A binder for this site has to cover an exposed, largely greasy helix and the strand beside it. Aliphatic and aromatic side chains offer surface to bury but few hydrogen bonds to fix a partner in place, and the glutamines and arginines among them cost energy to strip of water. The target is a STAS/SEC14 domain-containing protein from Hymenobacter, or possibly one domain of it.

Target sequence: MAAAYFLHNADLLILENQAGKVVYHSAGYVRLDWYSTPASDAEVQRLYEAASEALLQYGVTGILTDHRDMRPLSADLQHWLVSTWTQQAVQDCGYQRAAVVQSFNVFSRLAAAQVVMQLGRLPLTVKYFDNEAEAESWLLEE

Starting minibinder, 72 residues: RRRLSRSERRRRRRRRRRRRRELARRLGDLRRQLKELFREYRENGELSEEQKREFRRLLREFFELFEKFLEQ

The two are predicted to dock like this:
């Protein structure tokens, strides 16, 4: 698989579980890739935590999150993202830009938009894209 | 060129907050309508042609407004 081959040669796999994977991309951002397989809330939460830790560890500020195959988040996870994780990622890990590759599932997109609407006024810029290339280009802009 | 005064900056921030809240209300209304159509689909196994057109219209409007919300 071409994408897996390029990840092996250029990028660093941080964590992979049933919910997806976190990758440090050598161009200078973190990837958060989601699988369509069932996973526990704990596994999902662990990926978010690994992603924000990677921002701090590698001194980067952007996450490319690929929602194309992502399952809908539970209500508890949505609350945790709004009340806890995003606040800490911004405040403690330097999170500044979220490039979201849109889910193919319209209800997943609606749920994700609801989370973003609830975040309030954070110094975090969220932008949606139809493909990875545009998302990456935006994250690499000054 | 003149810099904005403190009171002018406060008025601009208040207008942005009002706009953001207004957009959030409209987005909430659209989301509820979309969820209702999806519930009807689950119950009936299909949507009428009129309902499909309405679903597409509501989706387009939702994401157009959501982009404006992200700008606030």
């Amino acid at each position: 698989m071409a994408a897996a081959y390029f990840l092996h040669n250029a990028d660093l796999l941080i964590l992979e579980n049933q919910a997806g994977k976190v990758v440090y991309h050598s161009a200078g951002y973190v990837r958060l890739d989601w699988y369509s397989t069932p996973a526990s809330d704990a596994e999902v939460q662990r990926l978010y935590e690994a992603a924000s830790e990677a921002l701090l560890q590698y001194g980067v500020t952007g996450i490319l999150t690929d929602h194309r195959d992502m399952r809908p988040l539970s209500a508890d996870l949505q609350h945790w993202l709004v009340s806890t994780w995003t606040q800490q990622a911004v405040q403690d890990c330097g999170y500044q830009r979220a490039a979201v590759v849109q889910s193919f599932n319209v209800f997943s997109r609606l749920a994700a938009a609801q989370v973003v609407m609830q975040l309030g006024r954070l110094p975090l810029t969220v932008k949606y894209f139809d493909n990875e290339a545009e998302a990456e280009s935006w994250l690499l802009e000054e | 060129r003149r810099r904005l005064s403190r009171s002018e900056r406060r008025r601009r921030r208040r207008r942005r907050r009002r706009r953001r809240r207004e957009l959030a209300r409209r987005l909430g209304d659209l989301r509820r309508q979309l969820k209702e159509l999806f519930r009807e689909y689950r119950e009936n196994g299909e949507l009428s042609e009129e309902q499909k057109r309405e679903f597409r219209r509501l989706l387009r409007e939702f994401f157009e407004l959501f982009e404006k919300f992200l700008e606030q």

All structures and effects on binding here are computed estimates, not measurements.

The binder uses two helices. From the first, L27, R31, L34 and F38 meet the target's M117, Q114, L110 and F107, respectively. Binder R20 hydrogen-bonds to the backbone of target G120, and binder R16 sits near the like-charged target R121. From the second helix, F55, L59, F62, F63, F66, F69 and L70 form a nonpolar stripe running from the target's F107 and V106 to its M117 and Y128. Every change is made in the binder, and each mutant is compared with the reference, the best design so far, which at first is the starting design.

## Mutant 1: F38Y/F63Y

Within the binder, the F38Y/F63Y change decreases predicted affinity for the target. In the reference, F38 rests on target F107, and F63 lies against target R109 and L110. Each ring gains a hydroxyl, which may be costly to bury without a partner. The mutant has no reliably modelled pose, so its contacts are unknown, and neither change can be singled out. The starting design remains the reference.

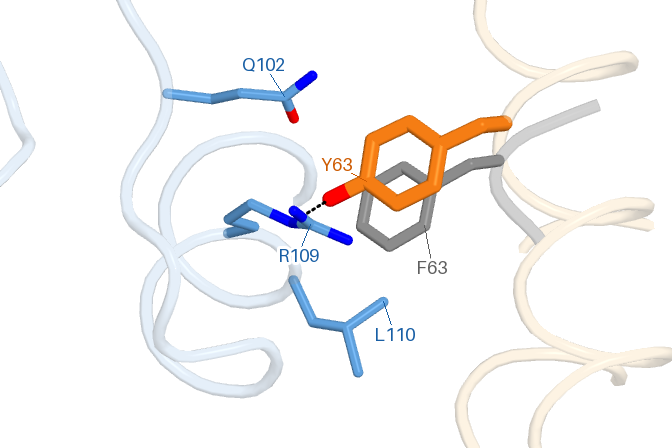
F63Y beside target Q102, R109 and L110, with the old side chain in gray, the new one in orange and the target's residues in blue. Only one of the repeated predictions is pictured each time, with dashes for its possible hydrogen bonds; the description keeps to bonds found in a majority of the models.

## Mutant 2: L34Y/F66M

For L34Y/F66M, computed binding to the target is lower. L34, on the first helix, normally covers target L110, while F66, on the second, spans target A113, V116, M117 and Y128. Tyrosine may crowd the first spot, and flexible methionine may fill the second less well than a flat ring. The mutant's placement is too uncertain to tell, and both changes are dropped.

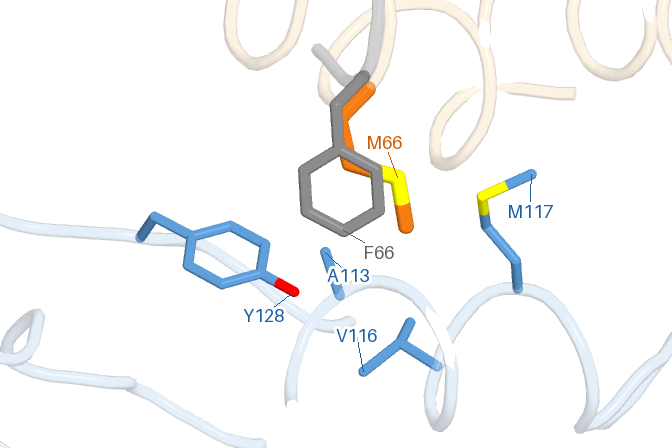
F66M with target A113, V116, M117 and Y128.

## Mutant 3: F62K

Swap in F62K and the design ends up a weaker binder in the prediction. F62 sits in the middle of the nonpolar stripe, against target L110 and A113. No dependable pose emerges for the lysine version, but this lone change clearly accounts for the loss. The likely reason is that it removes a ring and brings a charge to a surface with nothing to neutralize it. F62 stays.

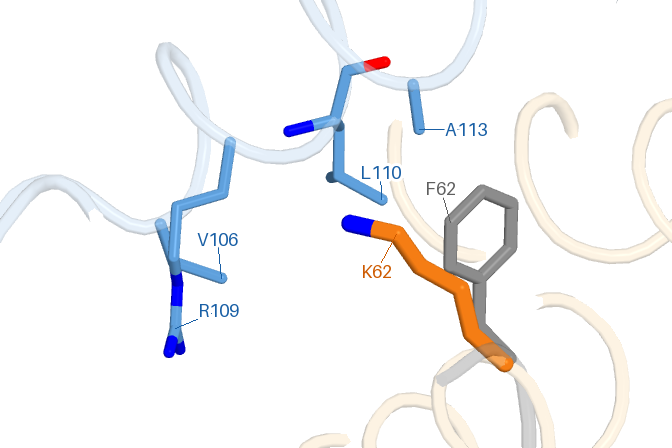
F62K, overlaid on the earlier design's pose, with target V106, R109, L110 and A113.

## Mutant 4: R17W/F38R

Calculations indicate that R17W/F38R favors complex formation with the target. R17 has no lasting target contact, whereas W17 lies against target R121, and an indole is a good partner for an arginine side chain. Binder R16 also no longer sits near R121, which may ease repulsion. Further along the first helix, R38 keeps the contact with target F107 that F38 made. The gain may well come from the R121 end, though the changes are not tested apart. Both enter the new reference.

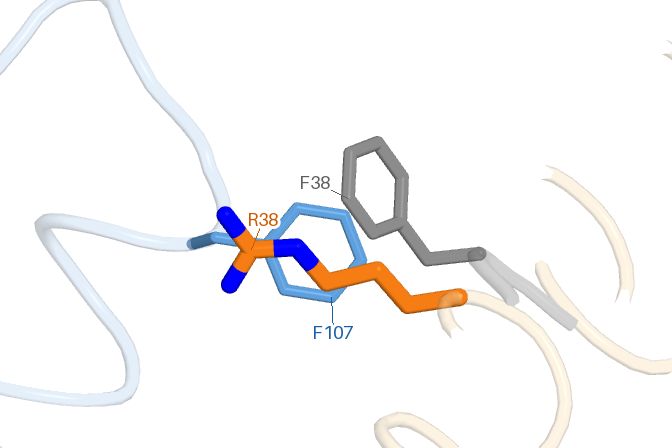
F38R next to target F107.

## Mutant 5: R38Y/L70Y

The R38Y/L70Y variant's predicted binding falls far short of the reference. R38 touches target F107 in the reference, and L70, near the end of the second helix, touches target Y128. Tyrosines could in principle stack on both rings, but the mutant finds no convincing pose. This is the second loss involving Y38, each time with another change, so the blame is unresolved. Neither change is kept.

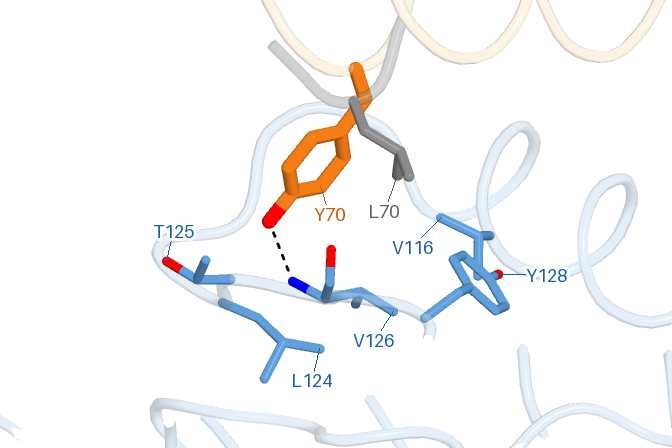
L70Y among target V116, L124, T125, V126 and Y128.

## Mutant 6: L27K/F62Y

The binder with L27K/F62Y is expected to bind the target much less avidly than the reference. L27 ordinarily lies on target M117, and F62 on target L110 and A113. The mutant brings a charge to the first nonpolar patch and a hydroxyl to the second. Either might be hard to bury, and with no trustworthy pose the cause stays open. The reference is unchanged.

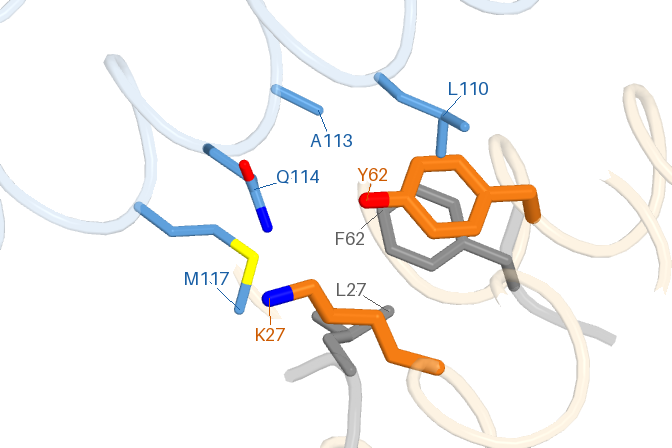
F62Y and L27K with target L110, A113, Q114 and M117.

## Mutant 7: R38K/F63V

The R38K/F63V change sharply decreases the binder's modelled affinity. Lysine keeps the charge of R38 but lacks its flat guanidinium group beside target F107. Valine is much shorter than F63 and may fail to reach target R109 and L110. Lost packing is plausible, but no settled pose is available to confirm it or to separate the changes. Both are discarded.

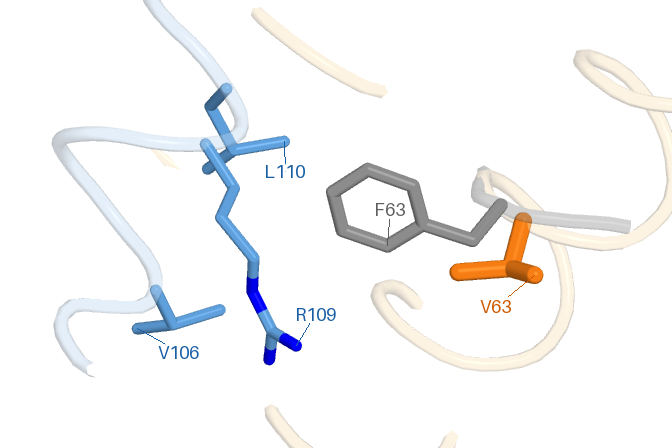
F63V, placed on the earlier design's pose, with target V106, R109 and L110.

## Mutant 8: R31K/F55W

For R31K/F55W, predicted binding is lower. In the reference, R31 lies along target Q114 and F55 meets target F107. Lysine offers a glutamine fewer ways to pair than arginine does, and tryptophan needs more room than phenylalanine. The mutant cannot be placed with confidence, so these remain possibilities. R31 and F55 are retained.

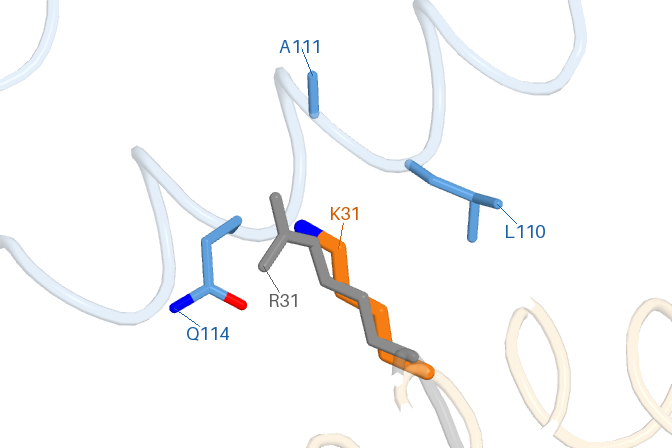
R31K near target L110, A111 and Q114.

## Mutant 9: F62Y/F69W

Swap in F62Y/F69W and the binder is predicted to bind much like the reference. Y62 covers target L110 and A113 as F62 does. W69 keeps the contact of F69 with target M117 and extends to V116, with no net benefit. Position 62 can evidently hold a tyrosine, which points to L27K as the likelier problem in mutant 6, unless W69 is offsetting a cost here. The reference stands.

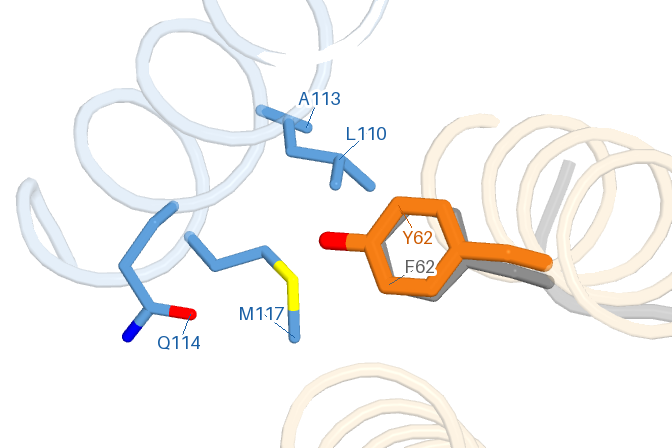
F62Y with target L110, A113, Q114 and M117.

## Mutant 10: R20Y/F62L

Calculations indicate that R20Y/F62L strongly disfavors complex formation. R20 only grazes target G120 in the current reference, while F62 is set against target L110 and A113. The mutant has no well-defined pose. Taken with the lysine and tyrosine results, this suggests that position 62 needs a ring as well as nonpolar character, although R20Y may contribute to the loss. Neither change goes forward.

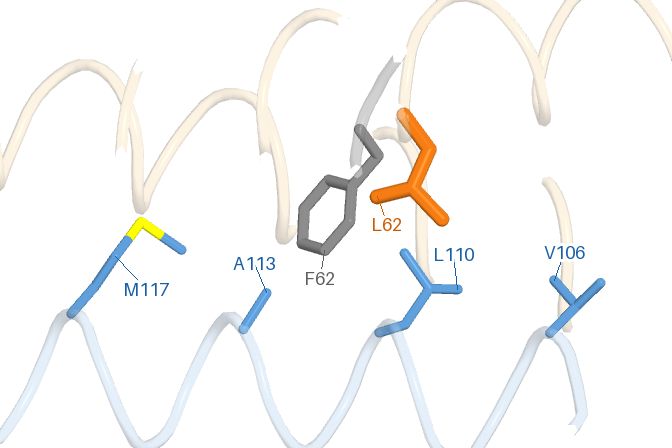
F62L with target V106, L110, A113 and M117.

## Mutant 11: L59V

The L59V variant's modelled binding outperforms the reference. V59, on the second helix, touches target V106 just as L59 does, and binder F55 now reaches V106 too. The shorter side chain perhaps lets this end of the helix settle more snugly against the target. As the only change, L59V earns the credit, and the mutant becomes the reference.

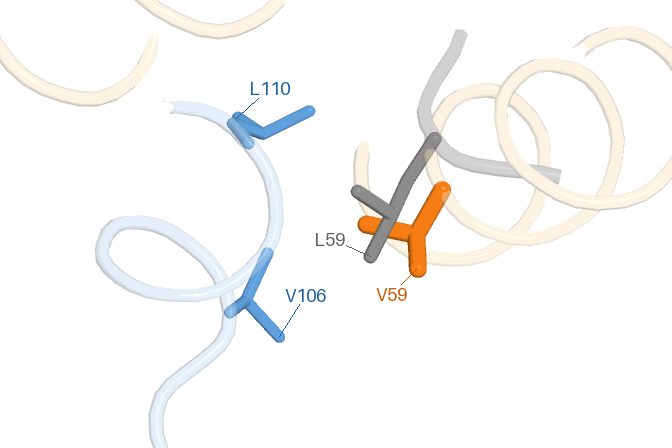
L59V beside target V106 and L110.

## Mutant 12: K35Q/F69P/L70F

The binder with K35Q/F69P/L70F should, by prediction, bind far less avidly than the reference. Beforehand, K35 just brushes target F107, F69 lies on target M117, and L70 meets target Y128. Proline is the natural suspect, since it removes a ring and a backbone hydrogen-bond donor from the second helix. With three changes and no credible pose, that is only an inference. All are dropped.

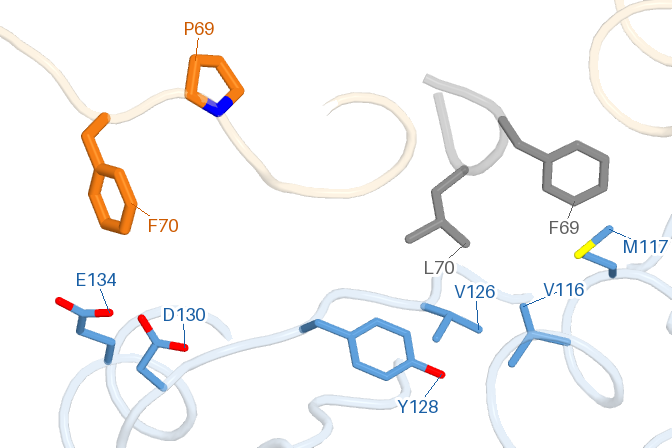
L70F and F69P, superimposed on the earlier design's pose, with target V116, M117, V126 and Y128.

## Mutant 13: D29S/K35Y/E67F

The D29S/K35Y/E67F change greatly increases predicted affinity. Where K35 only skims target F107, Y35 lies against both F107 and L110. E67 has no stable target contact, but F67 reaches target Y128. Position 29 stays out of contact as either aspartate or serine. Replacing charged residues at the rim with rings probably buries more nonpolar surface at both ends of the site, though the share of each change is unknown. All three pass into the new reference.

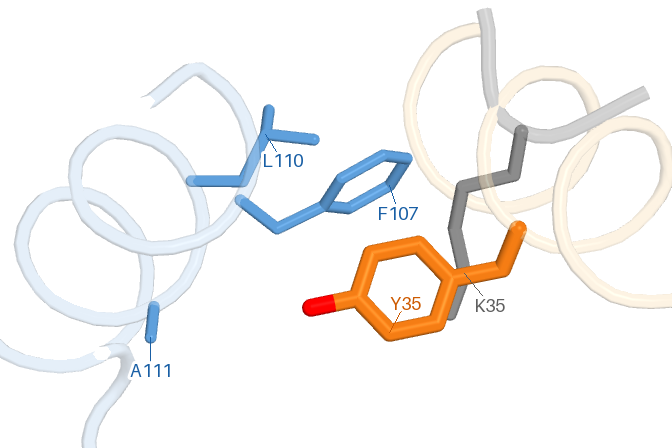
K35Y with target F107, L110 and A111.

## Mutant 14: A24K/L34I

For A24K/L34I, computed binding is higher. A24 makes no steady contact, while the longer K24 reaches target M117, presumably with its hydrocarbon stem while the charge stays in water. I34 keeps the contact of L34 with target L110 and adds F107, so its branching may fit this pair better. Either change could supply the gain, and the reference takes both.

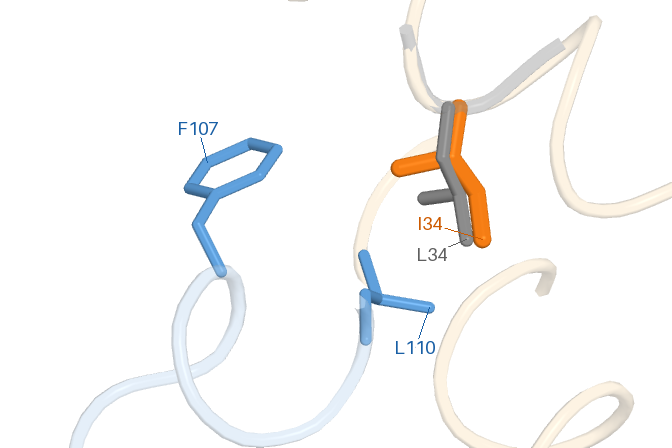
L34I against target F107 and L110.

## Mutant 15: R38D/K68D

Swap in R38D/K68D and predicted binding stays about level with the reference. D38 still touches target F107, although binder I34 loses its contact there. Position 68 has no steady target contact before or after. That a charge reversal is tolerated suggests position 38 does not need a positive charge, at least with Y35 also covering F107. The changes are not adopted.

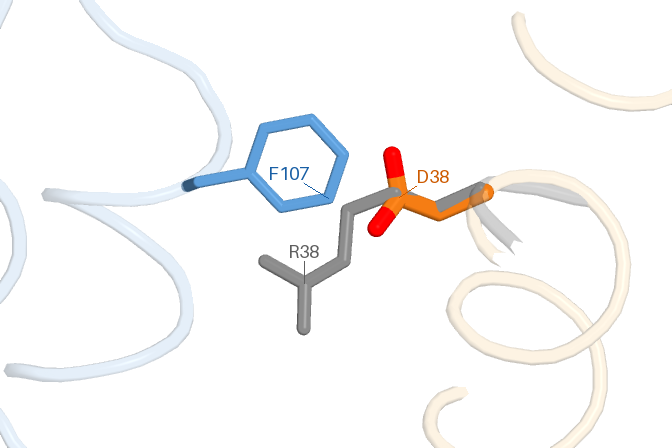
R38D next to target F107.

## Mutant 16: Q51E

Calculations indicate that Q51E is roughly neutral toward complex formation. Neither glutamine nor glutamate at this second-helix position holds a contact with the target, so the added charge probably remains in solvent. The reference keeps Q51.

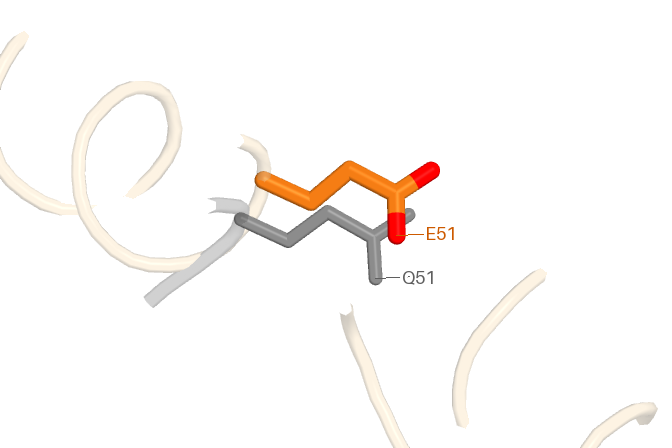
Q51E, with no target residue near enough to be drawn.

## Mutant 17: Q51E/F66Y

The Q51E/F66Y variant's predicted binding parallels the reference. E51 again sits clear of the target. Y66 preserves the contacts of F66 with target A113, V116, M117 and Y128 and adds a hydrogen bond to Y128, while binder F62 loses touch with M117. The new bond may only repay the cost of desolvating the hydroxyl and the lost packing. Neither change is carried forward.

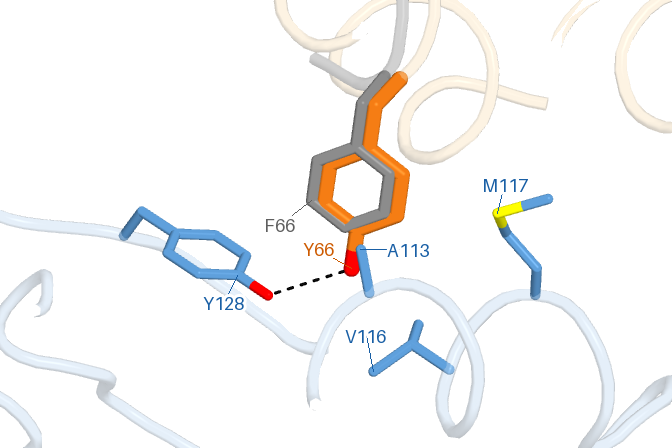
F66Y with target A113, V116, M117 and Y128.

## The resulting design

The best design overall is mutant 14, which differs from the start by R17W/A24K/D29S/L34I/K35Y/F38R/L59V/E67F. It is predicted to bind far better than the starting design, and its interface is modelled with confidence.

Final sequence: RRRLSRSERRRRRRRRWRRRRELKRRLGSLRRQIYELRREYRENGELSEEQKREFRRLVREFFELFFKFLEQ

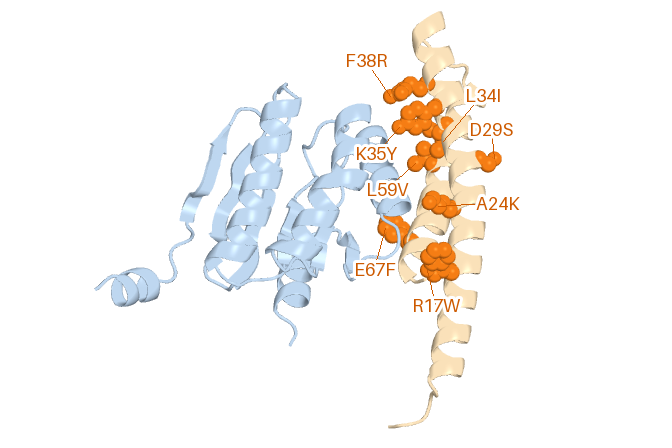
The whole final complex, with the target in pale blue, the binder in pale orange and the side chains that differ from the start as orange spheres.

## What this target wants

The predictions favor broad nonpolar coverage of the target's helix, centered on an aromatic core. The binder's F62 covers target L110, A113 and M117, its F63 covers R109 and L110, and its F66 reaches from A113 to Y128. Tyrosine appears tolerable at 62 and 66 but brings no evident gain. Against target V106, a small valine at binder position 59 is preferred to leucine.

Around that core, the favored designs extend the packing outward, though these gains come from combined changes. Binder I34 and Y35 cover target F107 and L110, with F55 also on F107. Binder F67 joins L70 on target Y128, and K24 joins L27 and F69 on target M117. Polar target residues get suitable partners: the ring of binder W17 for R121, and a hydrogen bond from binder R31 for Q114. Binder position 38 can hold either arginine or aspartate, and 51 and 68 appear to tolerate added negative charge.

The clearest thing to avoid is lysine at binder position 62. With less certainty, because other changes accompany them, the predictions also argue against non-aromatic residues at 62, 63 or 66, a charge at 27, tyrosine at 38, and proline in the second helix.